User: The target is a TrkA-C domain-containing protein from Thermoanaerobacterium, possibly just one domain of it, and the binder is a nanobody.

Target sequence: MANVDESDDVAKILFEMPVAVGSFVDGKKLKDIEWPHSCLVVGIKRGGKEIIPKGNTKILAGDYIVLLGNEKDVVDIKNNIRKMTEI

Starting nanobody: QVQLQESGGGLVQAGDSLRLSCTTSGSTFGIDTMGWFRQAPGEEREFGASISRGGSTFYADSVKGRFTISRDNAKNTVYLQMNSLKAEDTAVYYCAAFERTRGGGGGYIAYWGQGTQVTVSS

Modelled complex:
Amino acid sequence: MANVDESDDVAKILFEMPVAVGSFVDGKKLKDIEWPHSCLVVGIKRGGKEIIPKGNTKILAGDYIVLLGNEKDVVDIKNNIRKMTEI
Amino acid sequence: QVQLQESGGGLVQAGDSLRLSCTTSGSTFGIDTMGWFRQAPGEEREFGASISRGGSTFYADSVKGRFTISRDNAKNTVYLQMNSLKAEDTAVYYCAAFERTRGGGGGYIAYWGQGTQVTVSS
Repeated sequence: MANVDESDDVAKILFEMPVAVGSFVDGKKLKDIEWPHSCLVVGIKRGGKEIIPKGNTKILAGDYIVLLGNEKDVVDIKNNIRKMTEI
Repeated sequence: QVQLQESGGGLVQAGDSLRLSCTTSGSTFGIDTMGWFRQAPGEEREFGASISRGGSTFYADSVKGRFTISRDNAKNTVYLQMNSLKAEDTAVYYCAAFERTRGGGGGYIAYWGQGTQVTVSS
């Protein structure tokens, strides 16, 4: 993201975002959500267990979405995710 | 219509090295980042490493320093070089392909390989 090759000097972090009941993403498939740039959905935690994600996997209220994102963009990524995961 | 095929797993002794391969076939439009995950017996599948088409890498803390992800775009192949293997590295290793969402720049896992078993005896 910071360069064409995305060298190892582009710091990345793993983080989790909770999904609220009735939020926009509640009941939506991963492939049907417009995920922010510079982030990848790498997992979903549900009831303390890892759900194996793929495009048809639905997000449910109470899930934690596990994301990999560029550290420099993390505030913007989290803000955009909150718009979809909170009421 | 994307298929991922892992190879290179097997039985090795602690301290050995092993190189896994993952070859992508089919329509690769929209696929940029590839990753390796692993699942030890009785445990959840765990993210290990990722690499973009441009070569940018990221490693989970559990594998950083001993494992190296790389790719050969001409062969549509991603590699995981595993050095100084330990018994706790015993797992099924899965290749994954990330697809970009429509209209956005972010990605999600769209495809998984069938996995390749790595067993490290002490």

How does the starting design sit?

Expert: The structures here are models, and every effect on binding is a prediction drawn from them. Numbering runs sequentially along each chain, with no antibody scheme.

CDR3 lies along the target, where binder G106 makes backbone hydrogen bonds with target W35 and P36, and binder G107 with target C39 and V41. Binder T101, Y108 and I109 add side-chain packing nearby. Binder T33 in CDR1 and F98 in CDR3 meet target L40, while F58 in CDR2 covers target K12, L14 and L68. The binder's framework residues E44, R45 and W112 rest against the target loop from K49 to P53.

Each mutant carries one binder edit and is compared with the incumbent, the best design so far.

User: What does G107→S do? The glycine bonds to the backbone of target C39 and V41.

Expert: Predicted binding is stronger, and this mutant becomes the incumbent. Serine keeps those bonds, and binder I109 gains a backbone hydrogen bond with target V41. Serine is less flexible than glycine and may steady the loop against that strand.

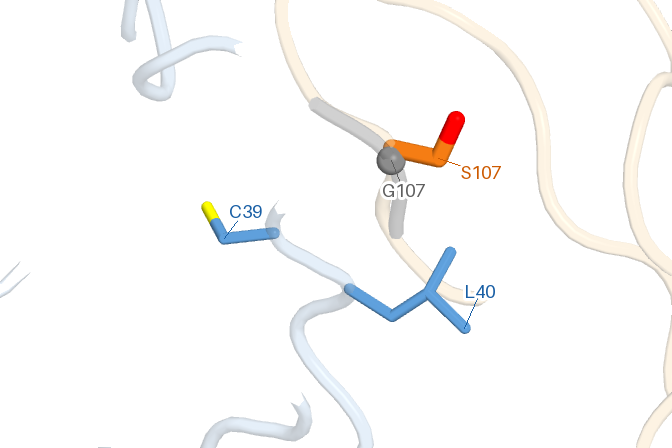
G107→S beside target C39 and L40, with the old side chain gray, the new one orange and the target blue. Dashes in these pictures mark polar contacts in a single prediction; the text goes by what most predictions agree on, which may be fewer bonds.

User: In this incumbent, binder F58 packs against target K12 and L68. What about F58→V?

Expert: It is predicted to bind far worse. Valine still touches target K12 but loses L68, so it is probably too short to cover this hydrophobic spot.

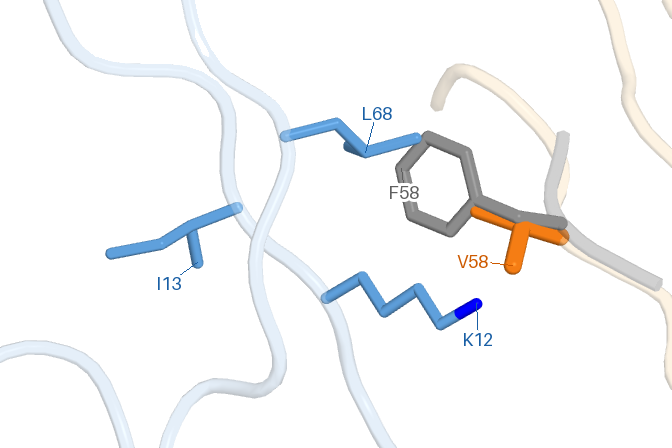
F58→V with target K12, I13 and L68.

User: And I109→M? The isoleucine packs on target V42 and P53, with backbone bonds to V41 and G55.

Expert: The edit is predicted to weaken binding. Methionine keeps the packing and the bond to target V41, but loses the one to G55. The pose shifts: binder R45 gains a salt bridge with target E50, while binder W112 loses its hydrogen bond to target P53. A flexible, unbranched chain may anchor the loop less precisely.

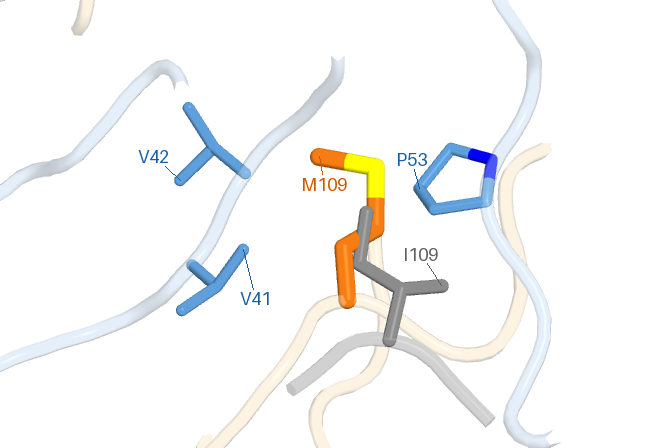
I109→M with target V41, V42 and P53.

User: Binder G105 only grazes the target loop from W35 to S38. How does G105→R fare?

Expert: Predicted binding is weaker. Arginine does pack against target H37, so the contacts don't explain the loss. The loop may need glycine's freedom here.

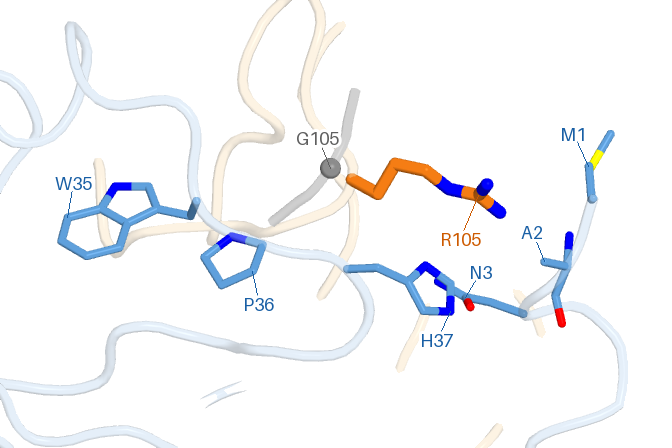
G105→R near target W35, P36, H37 and the N-terminus.

User: What if F58→G removes the ring that lies on target K12 and L68?

Expert: That is predicted to be harmful, though less so than valine. Glycine hardly reaches the target, and the pose shifts, bringing binder F47 and S50 onto target K12 and binder F37 onto target V42. That repacking may partly compensate, so size alone doesn't order the outcomes at this position.

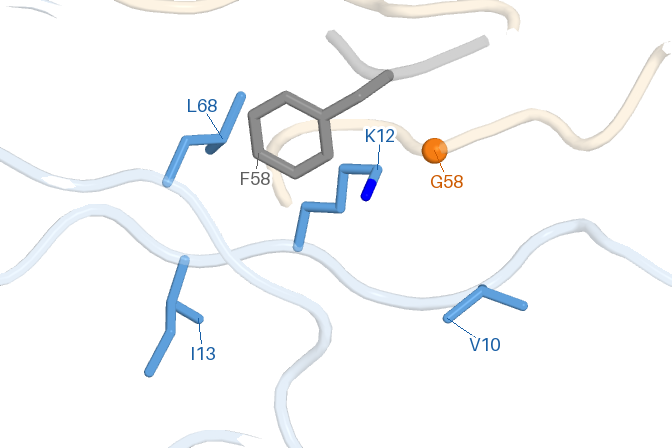
F58→G with target V10, K12, I13 and L68.

User: Binder A110 just brushes target K54 and G55. What happens with A110→V?

Expert: Predicted binding is much weaker, and the mutant has no reliable pose from which to read contacts. Branching close to the backbone might distort this end of CDR3.

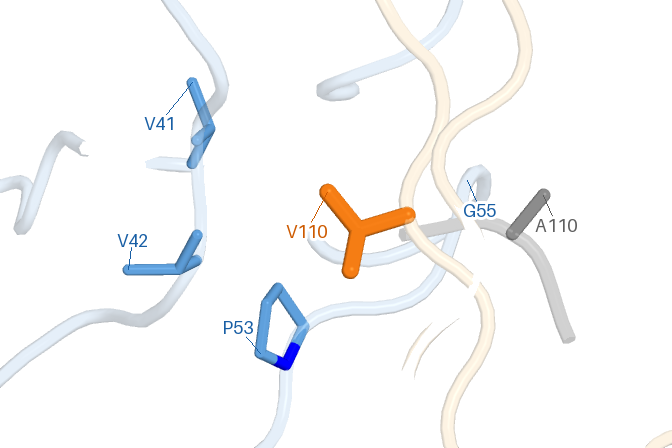
A110→V with target V41, V42, P53 and G55.

User: How about Y108→D, where the tyrosine rests on target L30, K31 and G55?

Expert: It is predicted to bind far worse, with no dependable placement on the target. Aspartate presumably cannot replace the ring's broad packing, and its charge would be costly beside a leucine.

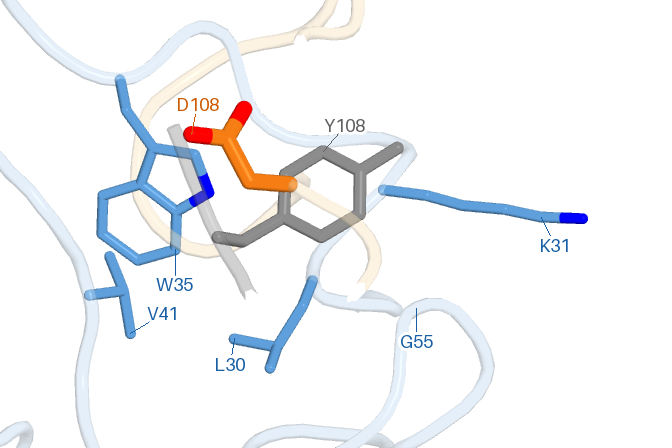
Y108→D overlaid on the incumbent's pose, with target L30, K31, W35, V41 and G55.

User: Binder G106 hydrogen-bonds to the backbone of target W35 and P36. What does G106→A do?

Expert: The edit is predicted to weaken binding sharply, and the model settles on no trustworthy pose. With the backbones so close, even a methyl group may not fit, or the loop may need a conformation that favors glycine.

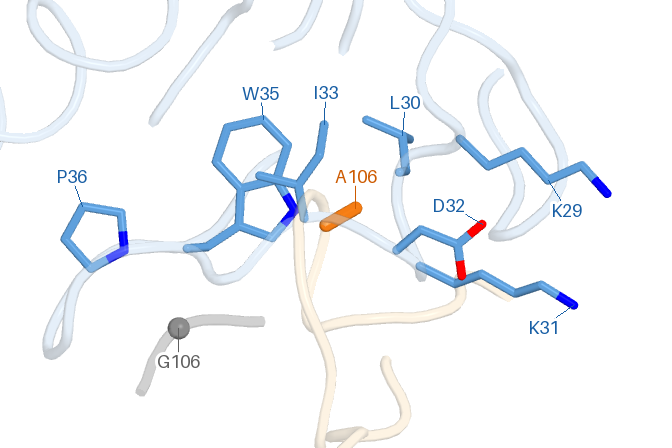
G106→A overlaid on the incumbent's pose, with target K29 to I33, W35 and P36.

User: What about F58→E, again replacing the ring against target K12 and L68?

Expert: Predicted binding is far weaker. Glutamate touches target K12 but loses L68 and sits near the like charge of target D9. Lost hydrophobic cover and repulsion probably outweigh gains elsewhere, including a salt bridge between binder E44 and target K45.

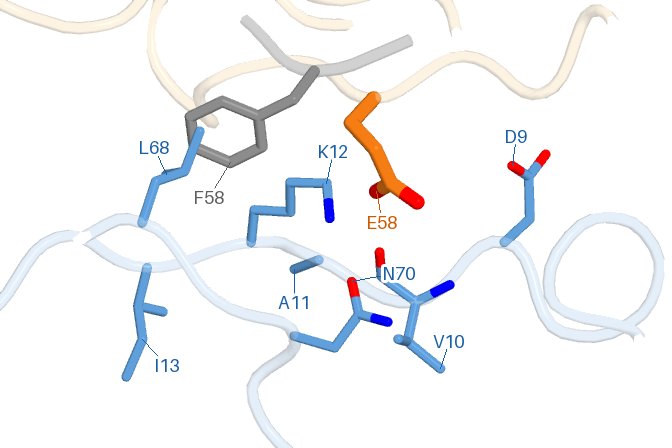
F58→E with target D9, K12, L68 and their neighbors.

User: And Y108→P, at the tyrosine that meets target L30, K31 and G55?

Expert: This is predicted to be very harmful, leaving the pose uncertain. Proline removes the aromatic surface and restricts the backbone, and either could unseat the loop.

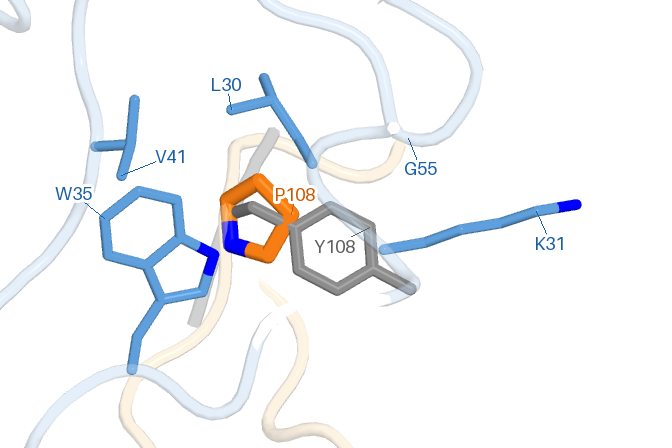
Y108→P with target L30, K31, W35, V41 and G55.

User: Binder I109 lies on target V42 and P53 and bonds to the backbone of V41 and G55. How does I109→E do?

Expert: It is predicted to bind much worse, and no convincing pose emerges. Burying a carboxylate against valine and proline likely costs hydration without supplying a charged partner.

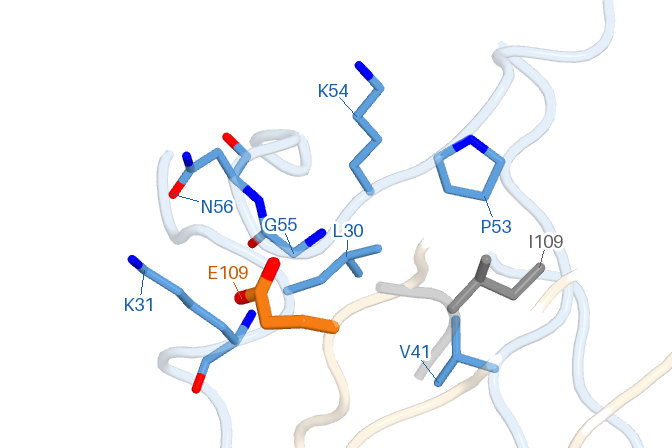
I109→E overlaid on the incumbent's pose, with target V41, P53, K54, G55 and nearby residues.

User: Y108→W puts a different aromatic where tyrosine touches target L30, K31 and G55. What is the result?

Expert: Predicted binding is far weaker, again without a reliable pose. Aromatic character is apparently not enough. Since aspartate and proline also fare badly, the site seems to suit tyrosine's particular size and shape.

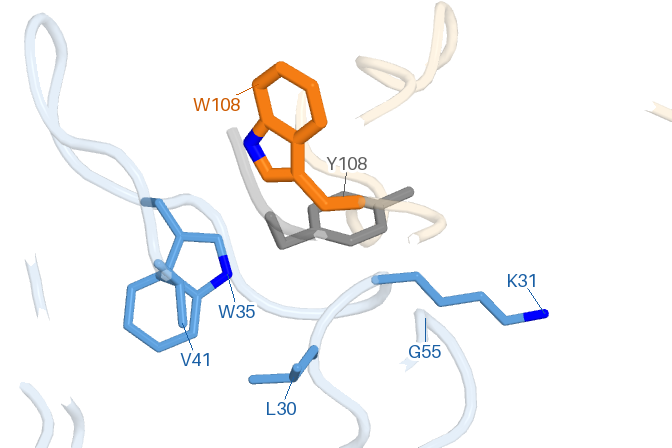
Y108→W overlaid on the incumbent's pose, with target L30, K31, W35, V41 and G55.

User: In the incumbent, binder T101 packs against target W35. What does T101→S do?

Expert: It is predicted to strengthen binding, and the new incumbent carries both S107 and S101. Serine keeps the packing and adds a hydrogen bond to the backbone of target W35, while binder G104 gains a backbone bond with target H37. Dropping the methyl group may let the two loops fit more closely.

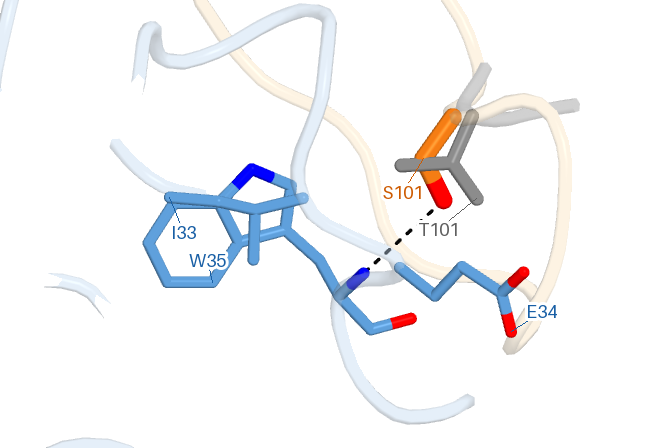
T101→S with target I33, E34 and W35.

User: Binder F58 now contacts target K12, L14 and L68. What about F58→I?

Expert: Predicted binding is about the same, so the incumbent stays. Isoleucine keeps target K12 and L68 but loses L14, and binder F47 joins in on target L68. A sufficiently long aliphatic chain can apparently stand in for the ring, though valine was compared with an earlier incumbent.

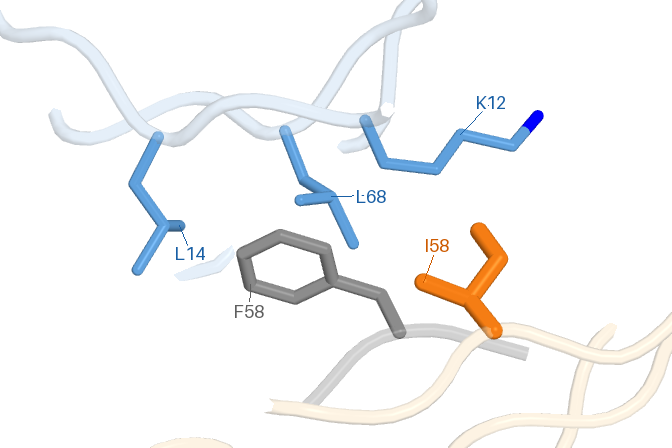
F58→I with target K12, L14 and L68.

User: And S101→D? The serine packs on target W35 and bonds to its backbone.

Expert: The mutant is predicted to bind worse. Aspartate keeps both interactions but also presses against target E34, and binder Y108 loses its packing on target W35. Placing one acid beside another may be the cost.

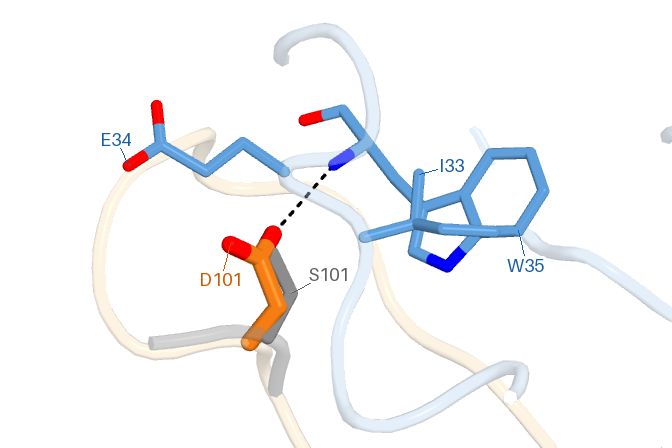
S101→D with target I33, E34 and W35.

User: What does A110→L do, given the alanine's faint contact with target K54 and G55?

Expert: Predicted binding is weaker. Leucine hardly touches those residues either, and binder F37 gains packing on target V42, so the contacts offer no explanation. Together with the valine result, this suggests that added bulk is unwelcome here.

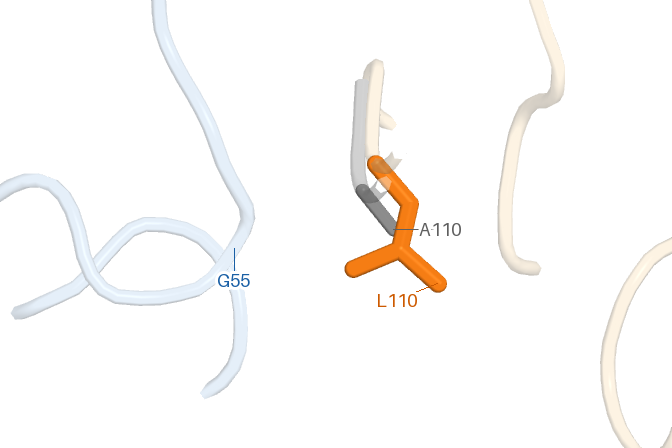
A110→L beside target G55.

User: How about F58→Y, where phenylalanine covers target K12, L14 and L68?

Expert: The edit is predicted to be helpful and joins the two serines in the incumbent. Tyrosine keeps the same partners, and binder F47 now packs on target L14, V42 and L68. The hydroxyl shows no hydrogen bond of its own, so the benefit may come from better seating of the neighboring ring.

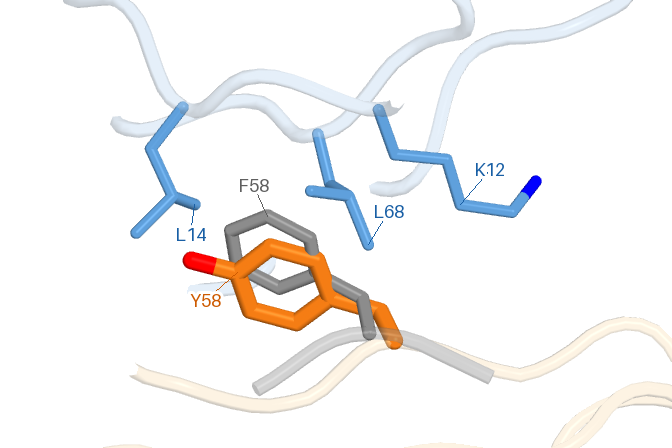
F58→Y with target K12, L14 and L68.

User: Binder G103 makes only glancing contact with target E34 and W35. What happens with G103→R?

Expert: Predicted binding is essentially unchanged, and the edit is not kept. Arginine packs on target E34, and the backbones of binder residues 102 to 104 hydrogen-bond to that glutamate. Binder I109 regains its bond with target G55, but binder G105 loses one with target W35. The gains and the loss may roughly cancel.

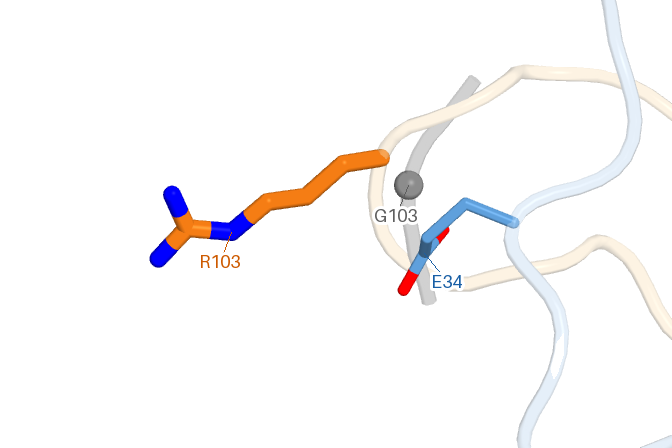
G103→R beside target E34.

User: Which design is best overall?

Expert: The one combining G107→S, T101→S and F58→Y. It is predicted to bind far better than the start, and its modeled interface is confident.

Final nanobody: QVQLQESGGGLVQAGDSLRLSCTTSGSTFGIDTMGWFRQAPGEEREFGASISRGGSTYYADSVKGRFTISRDNAKNTVYLQMNSLKAEDTAVYYCAAFERSRGGGGSYIAYWGQGTQVTVSS

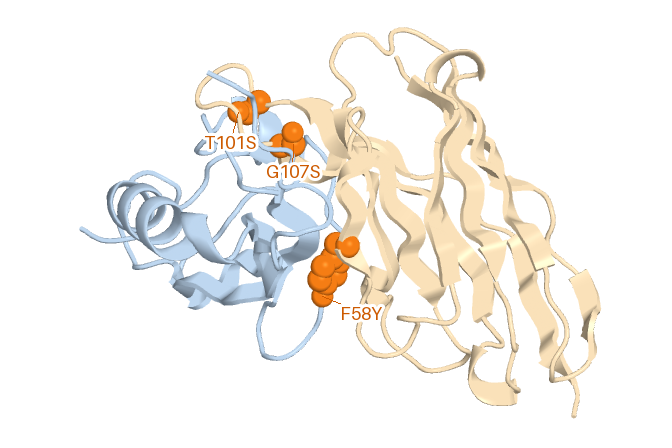
The whole final complex, with the target pale blue, the binder pale orange and the side chains that differ from the start as orange spheres.

User: So what does this target want from a binder?

Expert: The predictions favor a CDR3 whose backbone can pair with the target from W35 to V41. That means small binder residues: glycine at 105 and 106, and serine at 101 and 107. Binder position 103 tolerates arginine without predicted gain.

Beside that stretch, they favor closely fitted side chains, with binder Y108 against target L30, K31, W35, V41 and G55, and binder I109 against target V42 and P53. On the patch formed by target K12, L14 and L68, binder position 58 does best with tyrosine, supported by F47, while phenylalanine and isoleucine are workable. Binder T33 and F98 on target L40, and E44, R45 and W112 along target K49 to P53, also form part of the interface, though no edit tests them.

On the binder, the predictions argue against acidic residues at 58, 101, 108 and 109, valine or glycine at 58, and extra bulk at 105, 106 and 110. They also disfavor proline at 108, and even seemingly conservative swaps such as tryptophan at 108 or methionine at 109.